The target is the YozE SAM-like domain-containing protein from Nocardioides.

Target sequence: MSDRAIPTHETTPFTDWLREYADEDKIAGDLLGDMDDDTAVRGRDLSADELYDHVAAHNPHPEALAVIRRAARAGGYPFNRRE

Starting minibinder: MEEELSEEKMEEIGEETLRRLQLYYGDKAKEIAEKAYKKALKEVKENGGSIEDFKEVLKEAIREAIEEYKKELKENQ

In silico complex, binder last:
Amino acid sequence: MSDRAIPTHETTPFTDWLREYADEDKIAGDLLGDMDDDTAVRGRDLSADELYDHVAAHNPHPEALAVIRRAARAGGYPFNRRE
Amino acid sequence: MEEELSEEKMEEIGEETLRRLQLYYGDKAKEIAEKAYKKALKEVKENGGSIEDFKEVLKEAIREAIEEYKKELKENQ
Repeated sequence: MSDRAIPTHETTPFTDWLREYADEDKIAGDLLGDMDDDTAVRGRDLSADELYDHVAAHNPHPEALAVIRRAARAGGYPFNRRE
Repeated sequence: MEEELSEEKMEEIGEETLRRLQLYYGDKAKEIAEKAYKKALKEVKENGGSIEDFKEVLKEAIREAIEEYKKELKENQ
């Protein structure tokens, strides 16, 4: 009776969730490919906020930022960037 | 034996790569992709190889082109 649902984001890094989310969102899959090419990000566990800030610094297509936001919402991850 | 190069397949991979790079690098993506594609194509053409060899060479060429872009960003700060 005292058990509450534990958010999956506490045990699964956002970047691992993004790999699962990409099964449903082709743009997320493309972003993962870019992350694999980026030595600053490749192999790291990043929060949604951290990934958003990093990608934003490259003057990205707006959809790159949008996919990070919607992936975070879909997985219940904290996300404190605009919108 | 059945892993031969195909111009159609290489072009498909190149376009998929450009689409992916456009997310991260916006307007710079085309320059990055073209430089990397030309390099990978030249290396496979000179050395021979399979489509899998092309994919590996292209991935490395993309990383090199990205590093050049990052240097340009630092110079423009």

All structures and edit outcomes here are inferred from computational predictions, not measured.

## Round 1: positions 24 and 70

With p.Tyr24Arg/p.Lys70His, the modelled interface deteriorates sharply, and the starting design remains the incumbent. Binder Tyr24, in helix 1, lies against target Leu31, Asp34, Met35, Val55 and His58 and hydrogen-bonds to Asp38. Binder Lys70, in helix 3, forms a salt bridge to that same aspartate. The variant cannot be placed reliably. Arginine may be too polar for the partly hydrophobic pocket, though the edits are not separated.

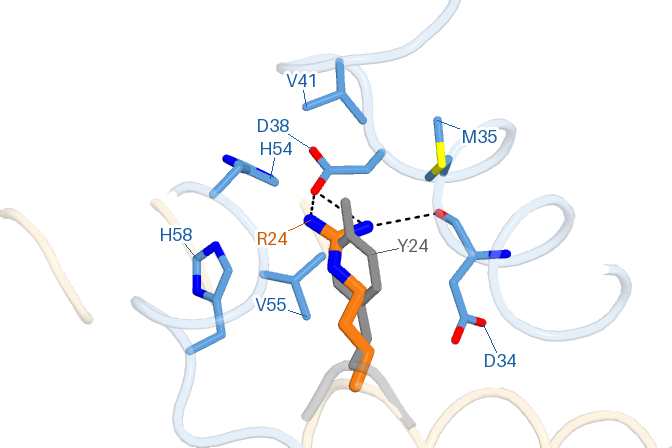
Binder p.Tyr24Arg (old side chain gray, new orange) among target residues (blue) including Met35, Asp38, Val55 and His58. Here and below, any dashes link polar atoms that lie close in one sampled model; the description keeps to bonds found in a majority of the models.

## Round 2: positions 68 and 70

The helix 3 edits p.Glu68Tyr/p.Lys70Glu leave the modelled interface essentially unchanged and are not kept. Position 68 has no stable target contact either way. At position 70, the salt bridge to target Asp38 gives way to two neighbouring negative charges, so that bridge probably contributes little.

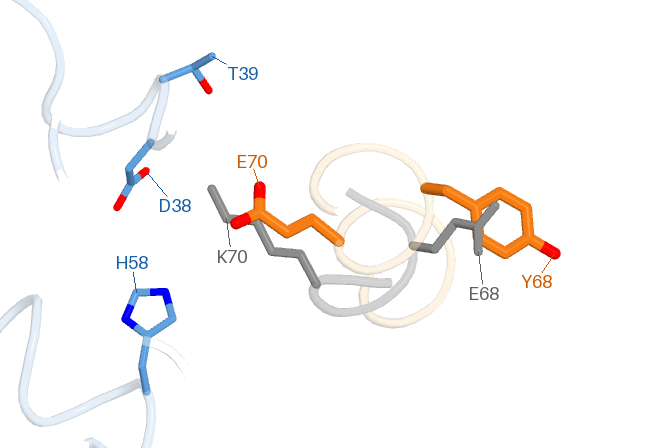
Binder p.Glu68Tyr/p.Lys70Glu with target Asp38, Thr39 and His58.

## Round 3: positions 19 and 20

After p.Arg19Glu/p.Arg20Met in helix 1, the modelled interface deteriorates, so the incumbent stays. Neither residue at 19 engages the target consistently. Binder Arg20, however, rests on target Asp30, Gly33 and Asp34 and forms salt bridges with Asp34 and Asp37. Methionine retains only the Gly33 contact, and binder Lys59 also loses its bridge to target Asp36. Reduced charge pairing with this acidic surface is the likely cost.

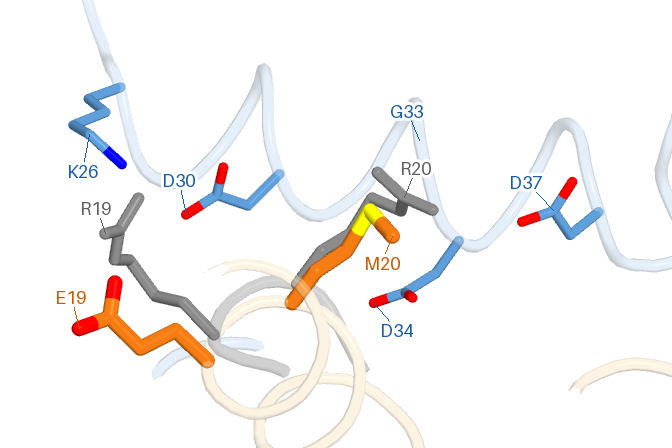
Binder p.Arg19Glu/p.Arg20Met beside target Lys26, Asp30, Gly33, Asp34 and Asp37.

## Round 4: positions 23 and 24

The pair p.Leu23Trp/p.Tyr24Arg makes the modelled interface deteriorate severely and is dropped. Binder Leu23, in helix 1, fits among target Ile27, Asp30, Leu31, Glu63 and Ala64, with a backbone hydrogen bond to His61. As in round 1, a variant carrying Arg24 has no dependable placement. Tryptophan may add crowding, but its own effect is unknown.

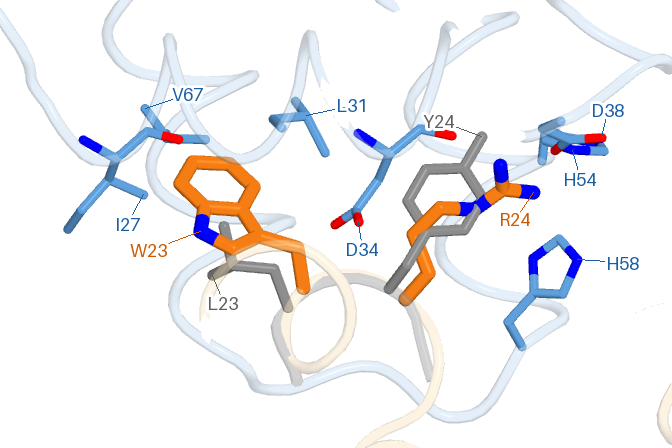
Binder p.Leu23Trp/p.Tyr24Arg, overlaid on the incumbent's pose, near target Ile27, Leu31, Asp34, Asp38 and His58.

## Round 5: position 20

With p.Arg20Tyr alone, the modelled interface deteriorates, and arginine is retained. Tyrosine still covers target Asp30, Gly33 and Asp34 and hydrogen-bonds to Asp37, but both of arginine's salt bridges disappear, as does the one from binder Lys59 to target Asp36. Together with round 3, this suggests that neutral contacts cannot replace a positive charge here.

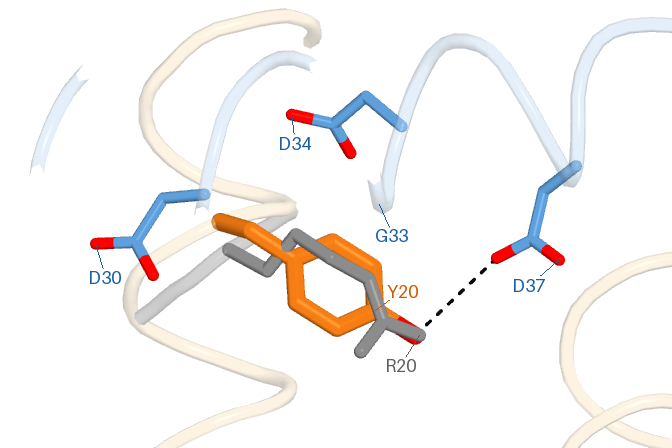
Binder p.Arg20Tyr facing target Asp30, Gly33, Asp34 and Asp37.

## Round 6: positions 24 and 46

After p.Tyr24Met/p.Glu46Lys, the modelled interface improves, giving a new incumbent. Binder Met24 gives up tyrosine's hydrogen bond to target Asp38, sits against Asp34, Met35 and Val55, and makes a backbone hydrogen bond to Asp34. In helix 3, binder Arg63 gains contact with target Asp37, and binder Glu67 hydrogen-bonds to target Thr39.

A flexible, nonpolar side chain may fit the pocket while letting helix 3 settle. Position 46, in helix 2, has no lasting target contact, but its charge reversal could also help against an acidic partner.

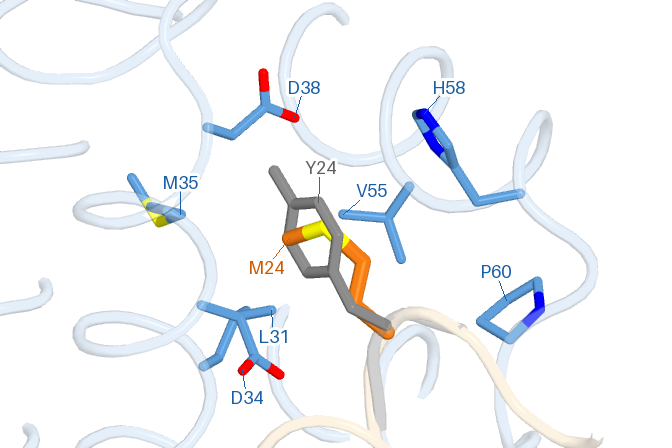
Binder p.Tyr24Met among target Leu31, Asp34, Met35, Asp38, Val55 and His58.

## Round 7: position 70

With p.Lys70Tyr alone, the modelled interface improves, and the edit is carried forward. Lysine pairs with target Asp38 and touches His58, whereas tyrosine hydrogen-bonds to Asp38, His54 and His58 and lies against all three plus Ala40. Binder Tyr25 and Ile66 also gain contacts with target Asp38. A ring bearing a hydroxyl offers both packing and hydrogen bonding, apparently enough to outweigh the loss of two salt bridges to target Asp36 and the bond to Thr39.

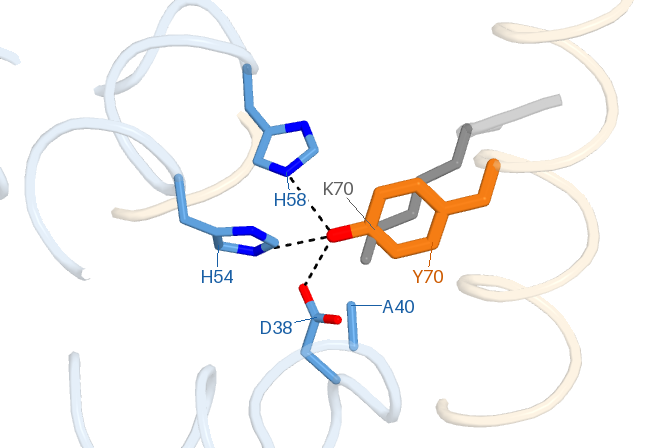
Binder p.Lys70Tyr with target Asp38, Ala40, His54 and His58.

## Round 8: positions 20 and 66

The edits are p.Arg20Met/p.Ile66Glu, and the modelled interface deteriorates drastically, so neither is kept. No reliable arrangement of the complex emerges. Methionine cannot form the salt bridges of binder Arg20, while glutamate replaces a helix 3 isoleucine resting on target Asp37 and Asp38. Repulsion from those aspartates could explain why the setback is larger than in round 3.

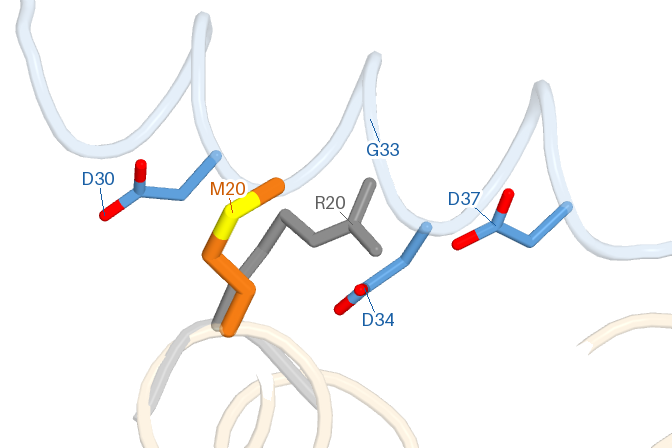
Binder p.Arg20Met, superimposed on the incumbent's pose, beside target Asp30, Gly33, Asp34 and Asp37.

## Round 9: positions 27 and 56

Under p.Asp27Glu/p.Glu56Lys, the modelled interface improves, and both edits join the incumbent. Binder Asp27, in helix 2, only grazes target Asn59, and Glu27 has no persistent contact. Nor does either residue at 56, in helix 3. Binder Lys59 and Arg63 nevertheless regain their salt bridges to target Asp36, perhaps an indirect effect of making that helix more positive.

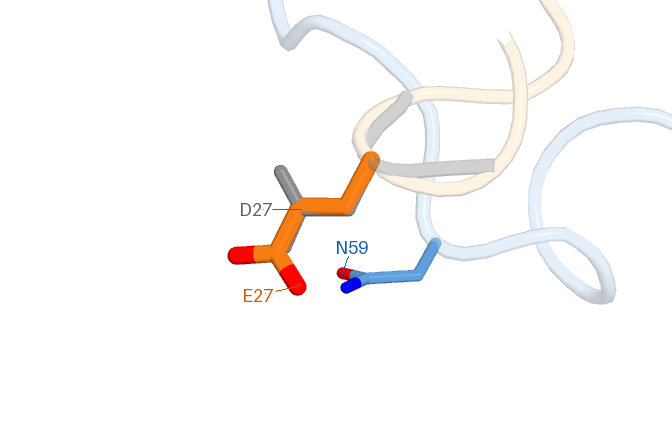
Binder p.Asp27Glu near target Asn59.

## Round 10: positions 55 and 71

With p.Lys55Arg/p.Lys71Glu, the modelled interface stays about level, and the incumbent is retained. Neither helix 3 position holds a target contact before or after, consistent with the lack of effect.

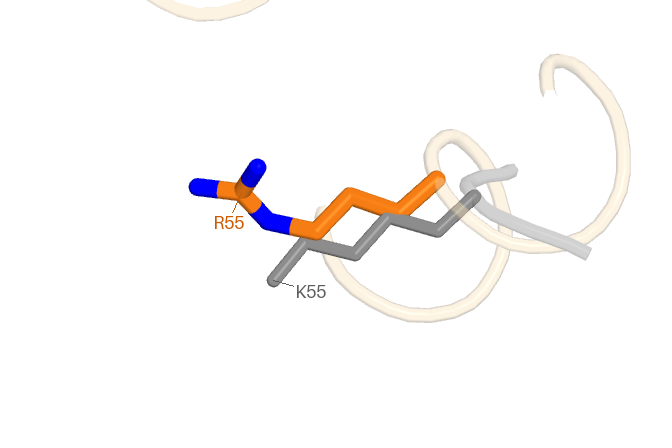
Binder p.Lys55Arg, with no target residue close enough to draw.

## Round 11: positions 10 and 24

The helix 1 pair p.Met10Ala/p.Met24Ile causes the modelled interface to deteriorate and is set aside. Binder Ile24 reaches target Leu31 but loses Met35 and the backbone hydrogen bond to Asp34, while binder Tyr25 slips off target His58. Branched isoleucine may fit less well than methionine, despite being hydrophobic too. Position 10 has no regular target contact, though alanine there could affect the binder's own packing.

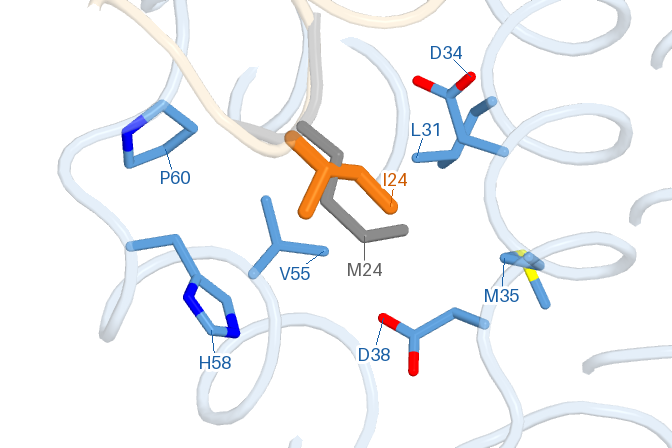
Binder p.Met24Ile among target Leu31, Asp34, Met35, Val55 and His58.

## Round 12: positions 24 and 66

Following p.Met24Glu/p.Ile66Asn, the modelled interface deteriorates greatly, and the incumbent stands. The variant's position on the target is too uncertain to assign contacts. Both edits replace nonpolar interface residues with polar ones, and a carboxylate would plausibly be unwelcome between target Met35, Val55 and the already negative Asp34.

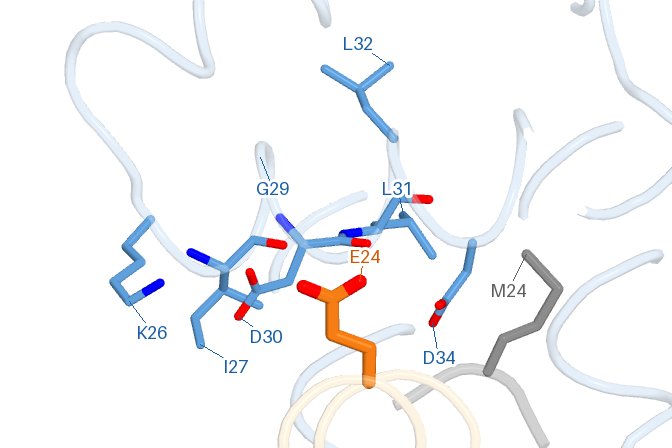
Binder p.Met24Glu, overlaid on the incumbent's pose, with target Ile27, Asp30, Leu31 and Asp34.

## Round 13: positions 2 and 29

The edits are p.Glu2Asn/p.Ala29Gly, and the modelled interface improves, making this variant the incumbent. Position 2, in a loop, and position 29, in helix 2, lack stable target contacts in both designs. Binder Met24 trades target His58 for Leu31, but the contacts do not clearly explain the gain.

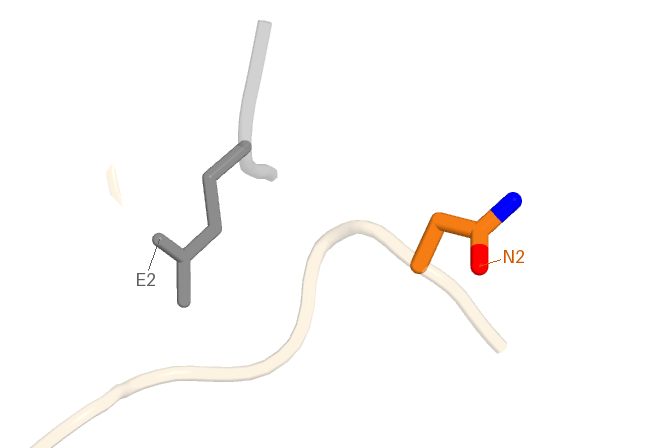
Binder p.Glu2Asn, with the old binder laid onto the new pose and no target residue near enough to draw.

## Round 14: positions 23 and 63

Under p.Leu23Gln/p.Arg63Lys, the modelled interface deteriorates, and both edits are discarded. Binder Gln23 adds hydrogen bonds to target Glu63 and the Ala64 backbone but loses packing, including against Leu31. Binder Lys63 still touches target Asp37, yet lacks arginine's salt bridges to Asp36 and Asp37 and its bond to the Asp36 backbone. Binder Lys59 loses its bridge to target Asp36 too. Either reduced nonpolar packing or the loss of arginine's broad, multiply bonding tip could be responsible.

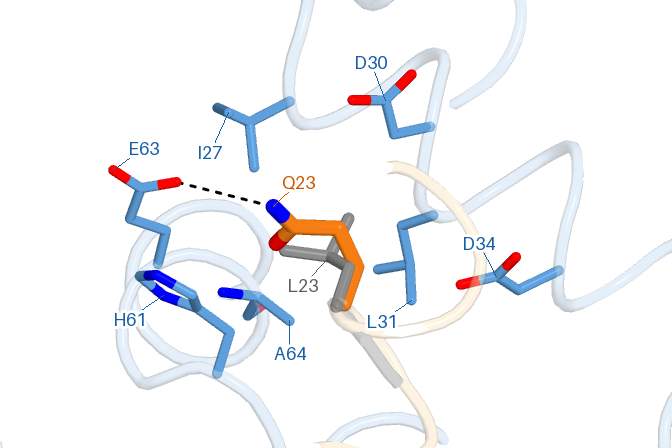
Binder p.Leu23Gln among target Ile27, Leu31, His61, Glu63 and Ala64.

## Round 15: positions 23 and 66

With p.Leu23Tyr/p.Ile66Asn, the modelled interface deteriorates steeply, leaving the incumbent in place. Binder Tyr23 preserves the backbone bond to target His61 but no longer nestles against Leu31 or Ala64, suggesting that the ring fits poorly where leucine sits. Binder Asn66 merely brushes target Asp37, Asp38 and Thr39. Packing thus suffers on both helices, and either loss may matter.

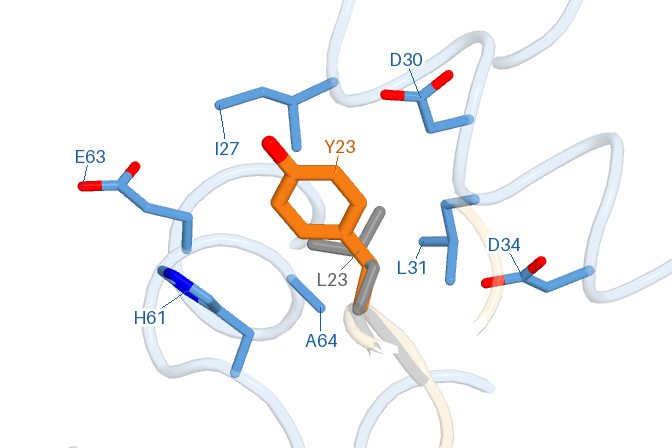
Binder p.Leu23Tyr beside target Ile27, Asp30, Leu31, His61, Glu63 and Ala64.

## Round 16: positions 25 and 67

After p.Tyr25Asn/p.Glu67Asp, the modelled interface deteriorates heavily, so the pair is dropped. Binder Tyr25, in helix 1, hydrogen-bonds to target Asp38 and leans on His58, whereas the shorter asparagine only skims His58 and Asn59. Binder Tyr69 also loses its hold on target His58, and binder Tyr70 its hydrogen bond to target His54. Either acid at 67 bonds to target Thr39, making the missing ring the likelier, though unproven, cause.

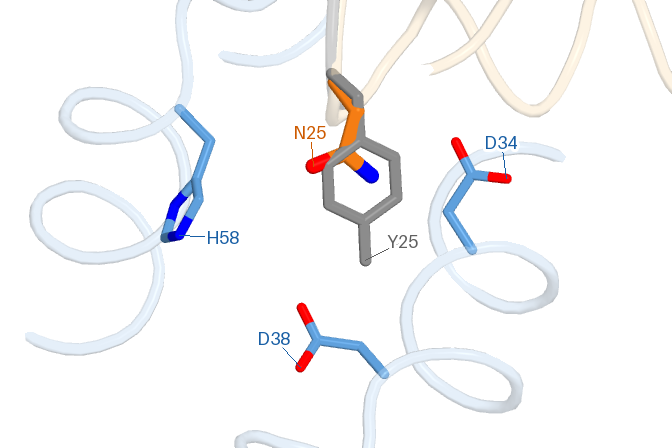
Binder p.Tyr25Asn near target Asp34, Asp38 and His58.

## Round 17: positions 25 and 70

The combination p.Tyr25Asn/p.Tyr70Arg makes the modelled interface deteriorate sharply and is not adopted. Binder Asn25 again scarcely reaches the target, and binder Tyr69 again parts from target His58. Binder Arg70 forms a salt bridge with target Asp38 and keeps His58, but gives up Ala40 and His54. The new charge pair seemingly cannot make up for the disrupted tyrosine cluster.

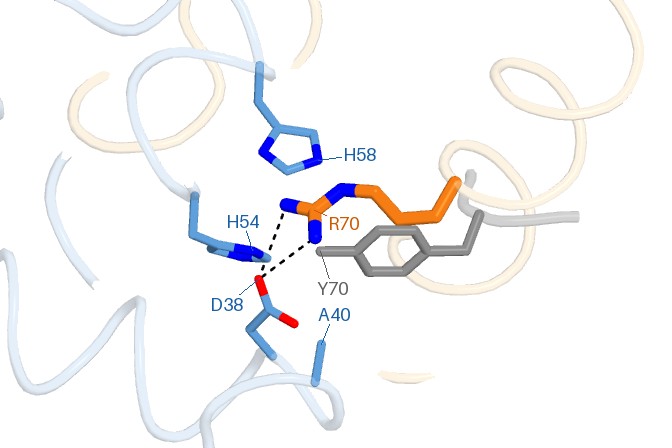
Binder p.Tyr70Arg with target Asp38, Ala40, His54 and His58.

## What the predictions favor

The best design is the incumbent from round 13, whose modelled interface is confidently predicted and greatly improved over the start. It carries p.Glu2Asn/p.Tyr24Met/p.Asp27Glu/p.Ala29Gly/p.Glu46Lys/p.Glu56Lys/p.Lys70Tyr.

Final minibinder: MNEELSEEKMEEIGEETLRRLQLMYGEKGKEIAEKAYKKALKEVKKNGGSIEDFKKVLKEAIREAIEEYYKELKENQ

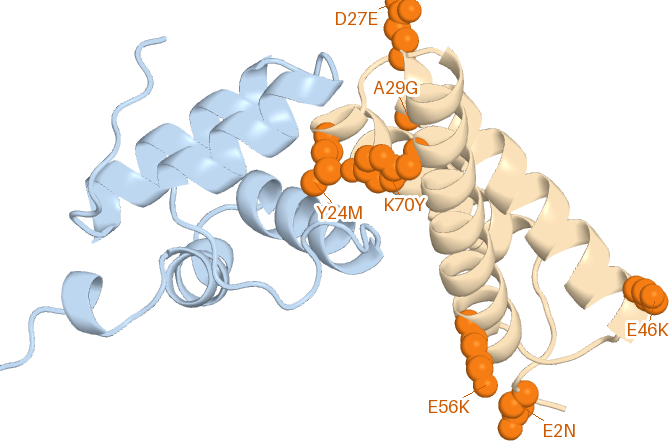
The final complex, with the target pale blue, the binder pale orange and side chains that differ from the start as orange spheres.

On binder helix 1, the predictions favor medium-sized nonpolar side chains: leucine at 23 against target Ile27, Leu31 and Ala64, and methionine at 24 against target Leu31, Met35 and Val55. The target's acidic stretch of Asp34, Asp36 and Asp37 is best met by positive residues, namely binder Arg20, Lys59 and Arg63, with Ile62 and Ile66 packing alongside. Around target Asp38, His54 and His58, the preference is for tyrosines at binder positions 25, 69 and 70. Only Arg20 and Tyr70 are supported by single edits; the rest are inferred from paired edits and contacts.

The predictions argue against neutral residues at 20, charged ones or isoleucine at 24, bulky or polar ones at 23, polar or acidic ones at 66, and removing the ring at 25. Although the target surface is acidic, positive charge appears to suit its exposed aspartates and not the hydrophobic pocket beside them.